Editing a minibinder against the thioesterase FadM

The target is the long-chain acyl-CoA thioesterase FadM from Bacteroidota.

Target sequence: MKPEKVQRTPIQIRFNDIDMLQHVNNAMYVHYCDLARGDYFRHQTGYYPYFVNDVKLLIVVHTEFDFLVPSLMTDSIFVETRLEKVGERSLHFLHEIVDDKGNLRVRSRCVMSTFDKSTGKSFPLSDVWKF

Starting binder sequence: MKLIDYYFDFKMIYDILFGDPYERFIVSYKRGNSVKLKFKMKRKGNKVEIEIDKLGKKFISSYEELLEFLEKNS

Folding the sequences together gives this model.
């Protein structure tokens, strides 16, 4: 079953985010999507992001990006985050970075896995997360 | 594009992997309808495993090793 919620996270582009070509450094989009996943957890799920307790965590295990249109410091951009799939041990996010007119600039998919620090292994998401 | 042109992207991901030891990245960079660069980076103990397309796997434990790998294969 696919959650239908979308979280929209405004991004403040800063001078330090800009490379010598006057575009947002592609690697900065990793950080923007990290912020947006935290925002999604806070507003769409009611769970605290990135860990359930000191031992059982959610960690990023896969990230991919399509860089379609570069962003300038003066642009207004937003990350739109959707939870595309809830696996037995994983969460699958889609991030679409759009301008203020809704035009797509970057698409990213992220997989988070459960992780138990004490065993070094994953665990069933149902142990800690109820939708 | 040459691999060395992406050095700062690789370095940032390398740093992310050691900044939070529980994060593991597999990153695929694409541009438009063509794939420019696909790579995987994963933390393996105190080293990073990097795999770029058909170049095989390499274990990297320093910025110097990362730079050498990228230059050699550019």
């Amino acid at each position: 079953m696919k959650p239908e919620k979308v979280q929209r996270t405004p991004i403040q582009i800063r001078f330090n985010d800009i490379d010598m070509l006057q575009h947002v450094n592609n690697a900065m989009y990793v950080h923007y999507c990290d912020l947006a996943r935290g925002d999604y957890f806070r507003h769409q799920t009611g769970y605290y992001p990135y860990f359930v307790n000191d031992v059982k965590l959610l960690i990023v295990v896969h990230t991919e990006f399509d860089f379609l249109v570069p962003s300038l410091m003066t642009d207004s951009i937003f990350v739109e985050t959707r939870l595309e799939k809830v696996g037995e041990r994983s969460l699958h996010f889609l991030h679409e970075i759009v301008d203020d007119k809704g035009n797509l600039r970057v698409r990213s998919r992220c997989v988070m896995s459960t992780f138990d620090k004490s065993t070094g292994k994953s665990f069933p998401l149902s142990d800690v997360w109820k939708f | 594009m040459k691999l060395i042109d992406y050095y700062f992207d690789f370095k940032m991901i390398y740093d992310i992997l050691f900044g939070d030891p529980y994060e593991r990245f597999i990153v695929s960079y694409k541009r438009g309808n063509s794939v420019k660069l696909k790579f995987k980076m994963k933390r393996k103990g105190n080293k990073v495993e990097i795999e770029i397309d058909k170049l095989g796997k390499k274990f990297i434990s320093s910025y110097e090793e990362l730079l050498e790998f990228l230059e050699k294969n550019s």

All structures and binding effects described here are predicted by computation, and none is measured.

1. Owing to the binder edits F25->A and I26->R, the complex is predicted to weaken relative to the baseline, the best design so far. Both sit in the binder's first strand, where F25 rests against the target's V30 and T63, while I26 lies against H62 and forms a backbone hydrogen bond with T63. The variant cannot be placed reliably. Losing hydrophobic surface is a plausible cause, though the two edits cannot be separated.

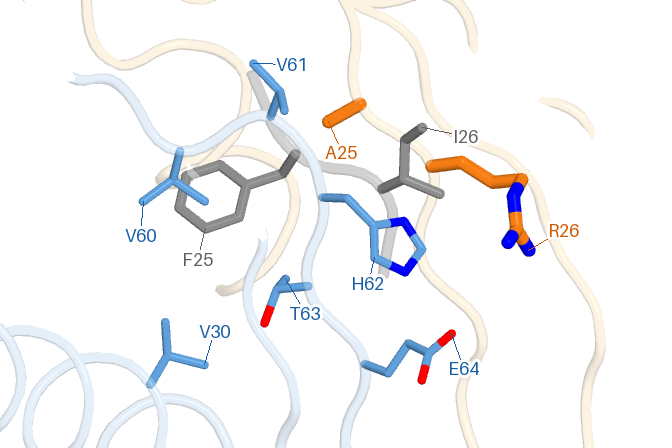
F25->A and I26->R near the target's V30, H62 and T63, with old side chains in gray, new ones in orange and target residues in blue. Each close-up shows one of several predicted models, with close polar atoms joined by dashes; the text counts only contacts that most of the models share.

2. When K30->L is introduced into the baseline, predicted binding is weakened. Farther along the same strand, K30 makes backbone hydrogen bonds with the target's F65 and F67. Leucine could in principle make these too, and the variant has no dependable position on the target, so the contacts leave the loss unexplained.

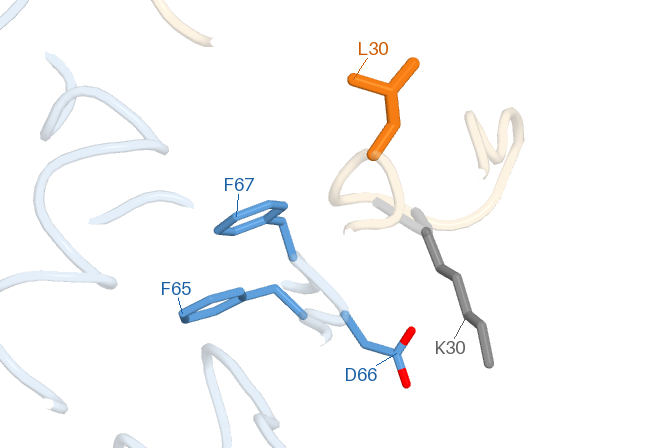
K30->L, laid onto the earlier design's pose, beside the target's F65, D66 and F67.

3. Against the target, the form with R24->Y, F25->Y and R43->K is predicted to perform worse than the baseline. The binder's R24 only grazes the target's V60, V61, H62 and F115, and R43, in the second strand, makes no lasting contact. F25 is the most engaged of the three, touching the target's V30 and T63. The new arrangement is uncertain, and no single edit can be blamed.

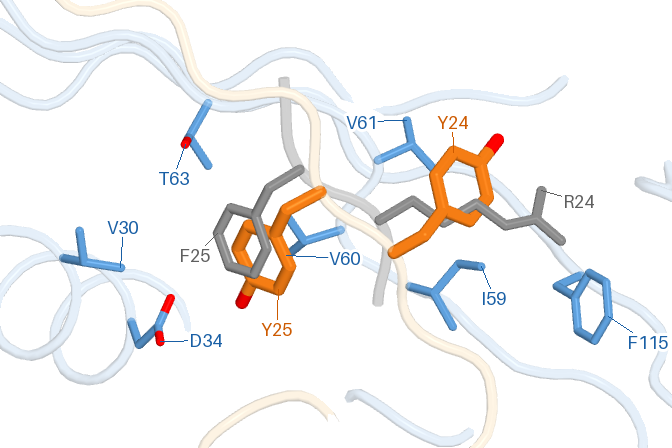
R24->Y and F25->Y near the target's V30, V60, V61, T63 and F115.

4. With F25->Y alone, the binder's predicted hold on the target is essentially unchanged. The ring trades the target's V30 and T63 for V60. Elsewhere, the binder's E23 meets the target's I59, and K30 gains a salt bridge with the target's E64. Tyrosine is tolerated here, which suggests that the previous loss involves the other edits or their combination with it.

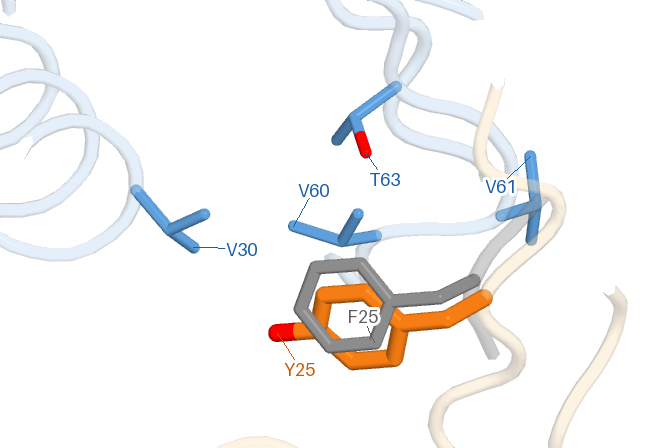
F25->Y among the target's V30, V60, V61 and T63.

5. Once R24->T and R31->H are made, the binder is expected to grip the target about as tightly as the baseline does. T24 replaces arginine's glancing contacts with a backbone hydrogen bond to the target's V60, and position 31 brushes the target's F67 either way. Meanwhile, the binder's M12 loses touch with the target's M28. Neither arginine seems essential in this setting, and both stay in the baseline.

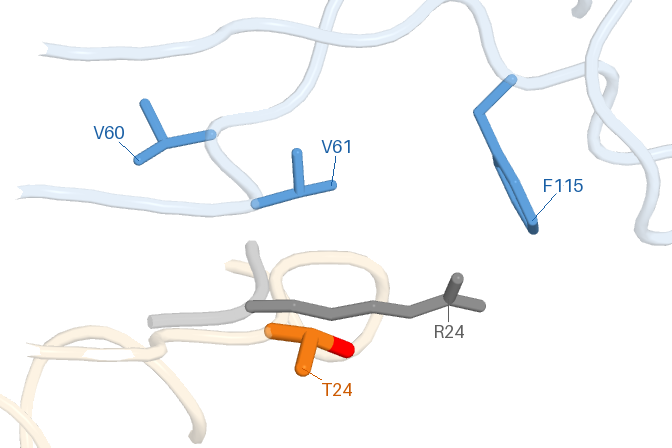
R24->T beside the target's V60, V61 and F115.

6. Were the binder to take on D20->N and Y22->R, the predicted result would be a large improvement in binding. Both lie in the loop before the first strand. D20 has no stable partner, but N20, whose amide can donate a hydrogen bond, makes one to the backbone of the target's V60. Position 22 moves from the target's K117 to I59 and F115, a hydrophobic patch that may suit arginine's long carbon stem. The binder's D9 and E23 gain hydrogen bonds to the target's N26 and T63, respectively, though M12 and I16 lose some helix contacts. The edits share the credit and enter the baseline together.

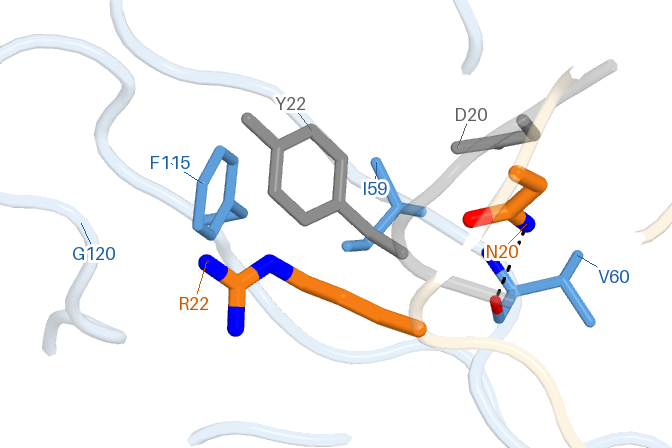
D20->N and Y22->R near the target's I59, V60 and F115, with the old binder laid onto the new pose.

7. Owing to R22->A, the modelled complex weakens. Arginine lies across the target's I59 and F115, whereas alanine only skims I59 and V61. A methyl group is probably too short to cover this patch, so the baseline keeps R22.

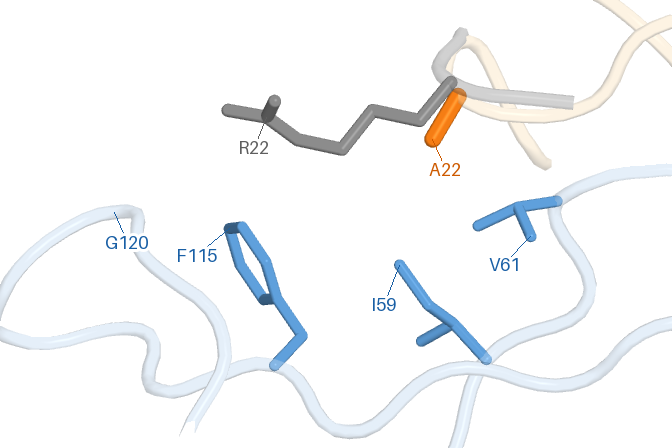
R22->A near the target's I59, V61 and F115.

8. When E23->I and S28->Y are introduced, predicted binding is greatly weakened. In the binder's loop, E23 touches the target's V60 and V61 and hydrogen bonds to T63. In the strand, S28 pairs with the backbone of the target's F65 and F67. Isoleucine cannot make glutamate's side-chain bond, and tyrosine might crowd the paired strands, but without a trustworthy model of the complex these remain guesses.

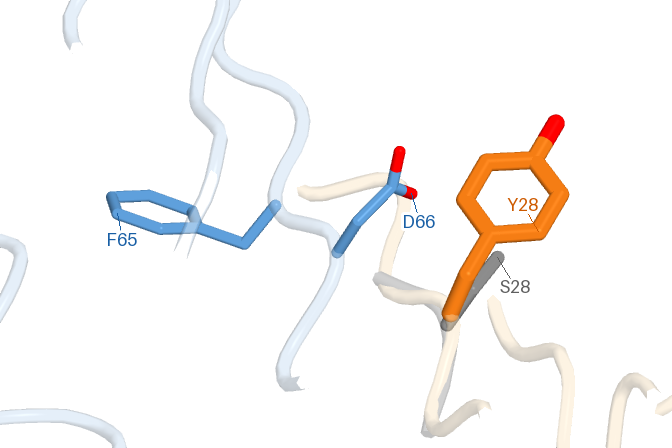
S28->Y beside the target's F65 and D66.

9. Against the target, the M12->F form is predicted to perform better than the baseline. From the binder's first helix, M12 touches A27 and H31 on a target helix. F12 keeps both and adds V30, so the broad, rigid ring seems to fill this surface more fully. At the target's N26, the binder's D9 settles closer while Y29 loses contact. F12 joins the baseline.

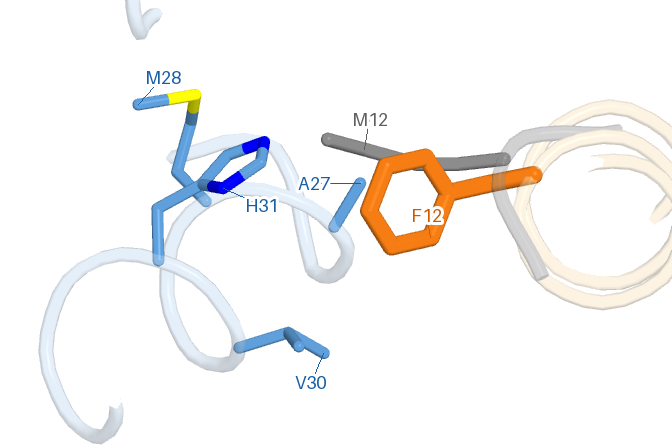
M12->F against the target's A27, M28, V30 and H31.

10. With K30->Y, the binder's predicted hold loosens sharply. In this baseline, K30 lies along the target's D66 and L68, forms a salt bridge with D66 and bonds to the backbone of F67. Tyrosine has no positive charge to offer D66, which may matter in this background, but the variant's placement is too uncertain to tell.

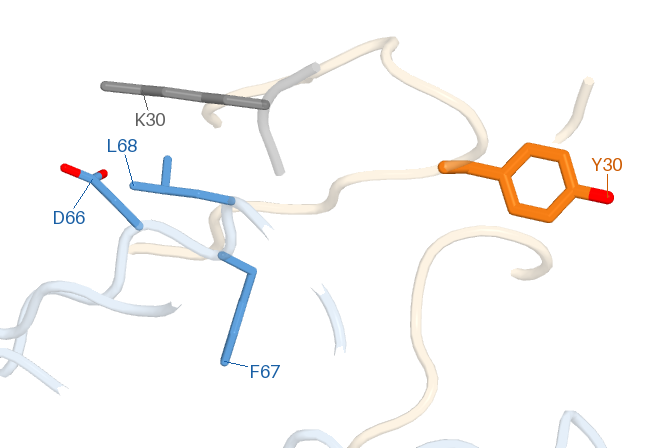
K30->Y, laid onto the earlier design's pose, near the target's D66, F67 and L68.

11. Once R22->Y and K30->Y are made together, the binder is expected to grip far more loosely than the baseline does. The edits replace both the arginine covering the target's I59 and F115 and the lysine paired with its D66. Again no clear binding arrangement emerges. Restoring the original tyrosine at position 22 does not, by itself, make up for K30->Y.

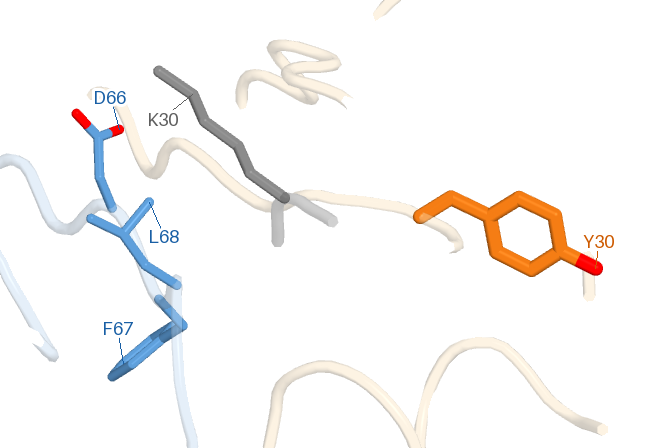
K30->Y by the target's D66, F67 and L68, with the variant laid onto the earlier design's pose.

12. Were the binder to take on R22->F and F25->Y, the predicted result would be a large loss of binding. F22 still covers the target's I59 and F115 and adds K117, while Y25 keeps T63 and adds V60. However, the binder's N20 and E23 lose their hydrogen bonds to the target's V60 and T63, and D9 loosens from the target's N26 as Y29 returns to it. The added ring contacts may come at the expense of the loop's polar anchors.

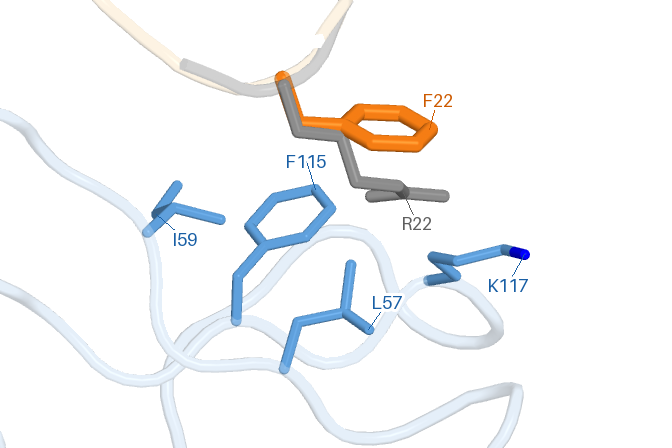
R22->F near the target's L57, I59, F115 and K117, with the old binder laid onto the new pose.

13. Owing to R22->Y, E23->V and K30->Y, the complex is predicted to strengthen. Y22 covers the target's I59 and F115. V23 gives up the hydrogen bond to T63 but nestles against V60, V61 and H62. Y30 loses the salt bridge, yet keeps its backbone bond to F67 and spreads over D66, F67 and L68. Only E23->V separates this design from trial 11, so valine makes the difference when both tyrosines are present, perhaps because a compact hydrophobic group seats the loop better against the target's valines. All three edits pass into the baseline.

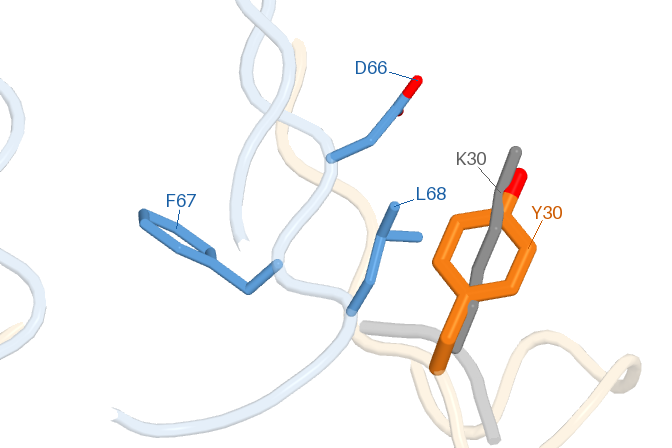
K30->Y alongside the target's D66, F67 and L68.

14. When F12->L, F25->L and I26->R are introduced, predicted binding is much weakened. L12 touches the target's N25 and A27 but leaves V30 and H31 to the binder's I16, and L25 makes only faint contact with the target's V30 and T63. R26 keeps its backbone bonds and gains a salt bridge with the target's E64, but lets go of H62. The binder's N20 and R24 also lose side-chain hydrogen bonds, and Y22 slips off the target's F115. The new charge pair apparently cannot offset these scattered losses.

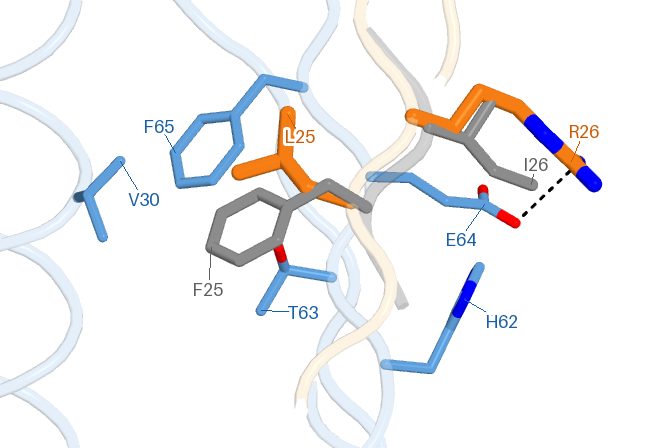
F25->L and I26->R near the target's V30, H62, T63, E64 and F65.

15. Against the target, the form with F12->I, R24->M and S28->L is predicted to perform far worse than the baseline. Like leucine, I12 reaches the target's N25 and A27 but misses V30 and H31. M24 touches the target's V61 but lacks R24's backbone bonds to V61 and T63 and its bond to H62. L28 leans on F65 and F67 instead of pairing with their backbone. The binder shifts, V27 picks up a backbone bond to F65, and N20 loses its anchor. Disturbed strand pairing is a likely contributor.

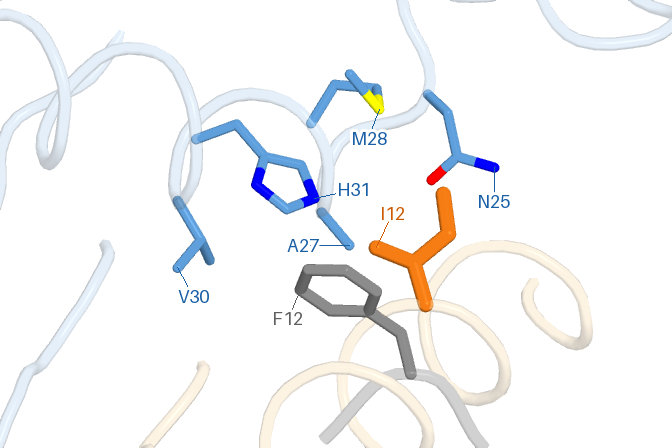
F12->I near the target's N25, A27, V30 and H31.

16. With Y29->L, the binder's modelled hold loosens greatly. In the first strand, Y29 rests against the target's F67, whereas L29 finds no consistent partner and the binder sits differently on the target. As this is a single edit, it suggests that the contact between the aromatic residues helps keep the strand in place.

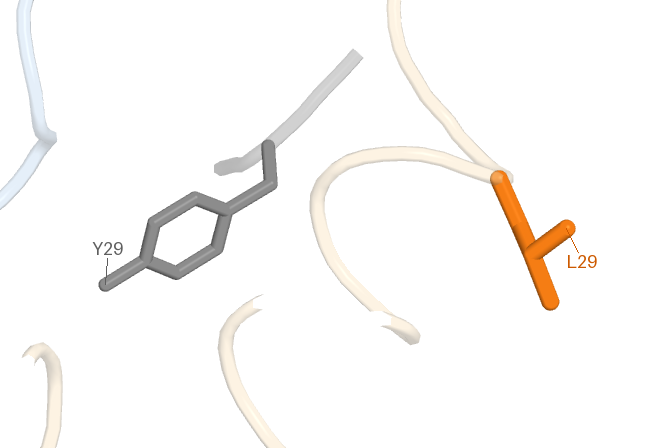
Y29->L, with the old binder laid onto the new pose and no target residue near enough to draw.

17. Once N20->F, V23->I and R24->K are made, the binder is expected to grip far more loosely than the baseline does. F20 cannot make asparagine's hydrogen bond to the target's V60 and finds nothing in its place. I23, though larger than valine, keeps only V60 and loses V61 and H62. K24 preserves the backbone pairing but not the bond to H62. Each edit gives something up, so any of them could contribute.

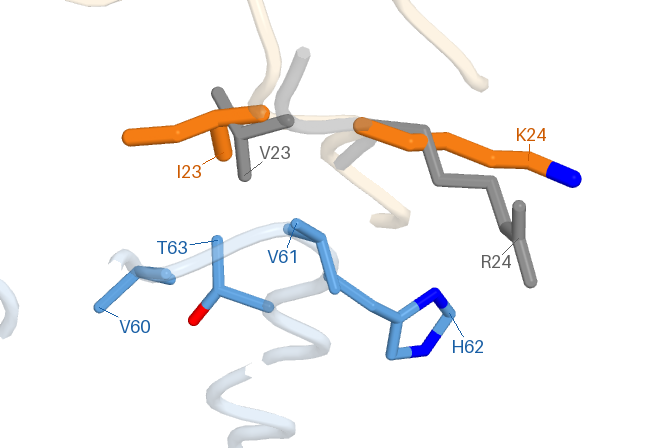
V23->I and R24->K along the target's V60, V61, H62 and T63.

18. Were the binder to take on F25->W and S61->A, the predicted result would be a steep loss of binding. F25 sits against the target's T63, while the binder's S61, in a loop, has no regular contact. Tryptophan may be too bulky for the site, but the variant cannot be positioned with confidence, and an indirect effect of S61->A is not excluded.

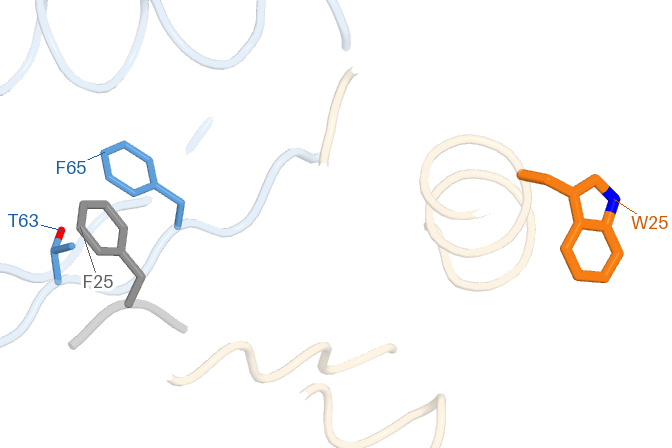
F25->W, laid onto the earlier design's pose, near the target's T63 and F65.

The best design overall comes from trial 13, with a confidently modelled interface and predicted binding far better than at the start. Its net edits are M12->F, D20->N, E23->V and K30->Y, since position 22 returns to tyrosine.

Final binder sequence: MKLIDYYFDFKFIYDILFGNPYVRFIVSYYRGNSVKLKFKMKRKGNKVEIEIDKLGKKFISSYEELLEFLEKNS

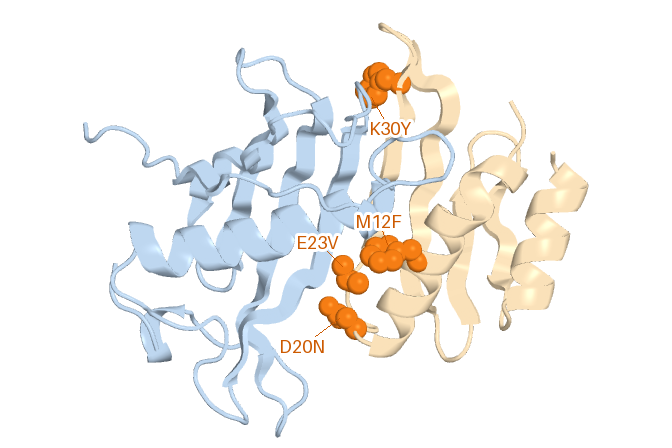
The final complex, with the target in pale blue, the binder in pale orange and side chains that differ from the start as orange spheres.

For this target, the predictions favor a binder strand that pairs with the backbone of the target's V61, T63, F65 and F67, here through binder positions 24, 26, 28 and 30. Along that strand, the best design has R24 bonding to the target's H62, F25 against T63, hydrophobic I26 against H62 and E64, and a small serine at 28. An aromatic Y29 against the target's F67 is preferred to leucine.

In the binder's loop, the predictions favor a hydrogen-bond donor at 20 for the target's V60 backbone, a long or aromatic side chain at 22 over I59 and F115, and compact valine at 23 against V60, V61 and H62. Tyrosine at 30 is favorable only in the design that also has Y22 and V23. In the binder's helix, phenylalanine at 12 suits the target's A27, V30 and H31, with D9 bonding to N26 nearby.

The predictions argue against alanine at binder position 22, leucine at 29 or 30, and K30->Y on its own. Less certainly, because they come with other edits, they disfavor aliphatic replacements for F12, tryptophan or non-aromatic residues at 25, arginine at 26 and bulky groups at 28. Extra side-chain contact tends not to pay when the loop's anchor or the strand pairing is lost.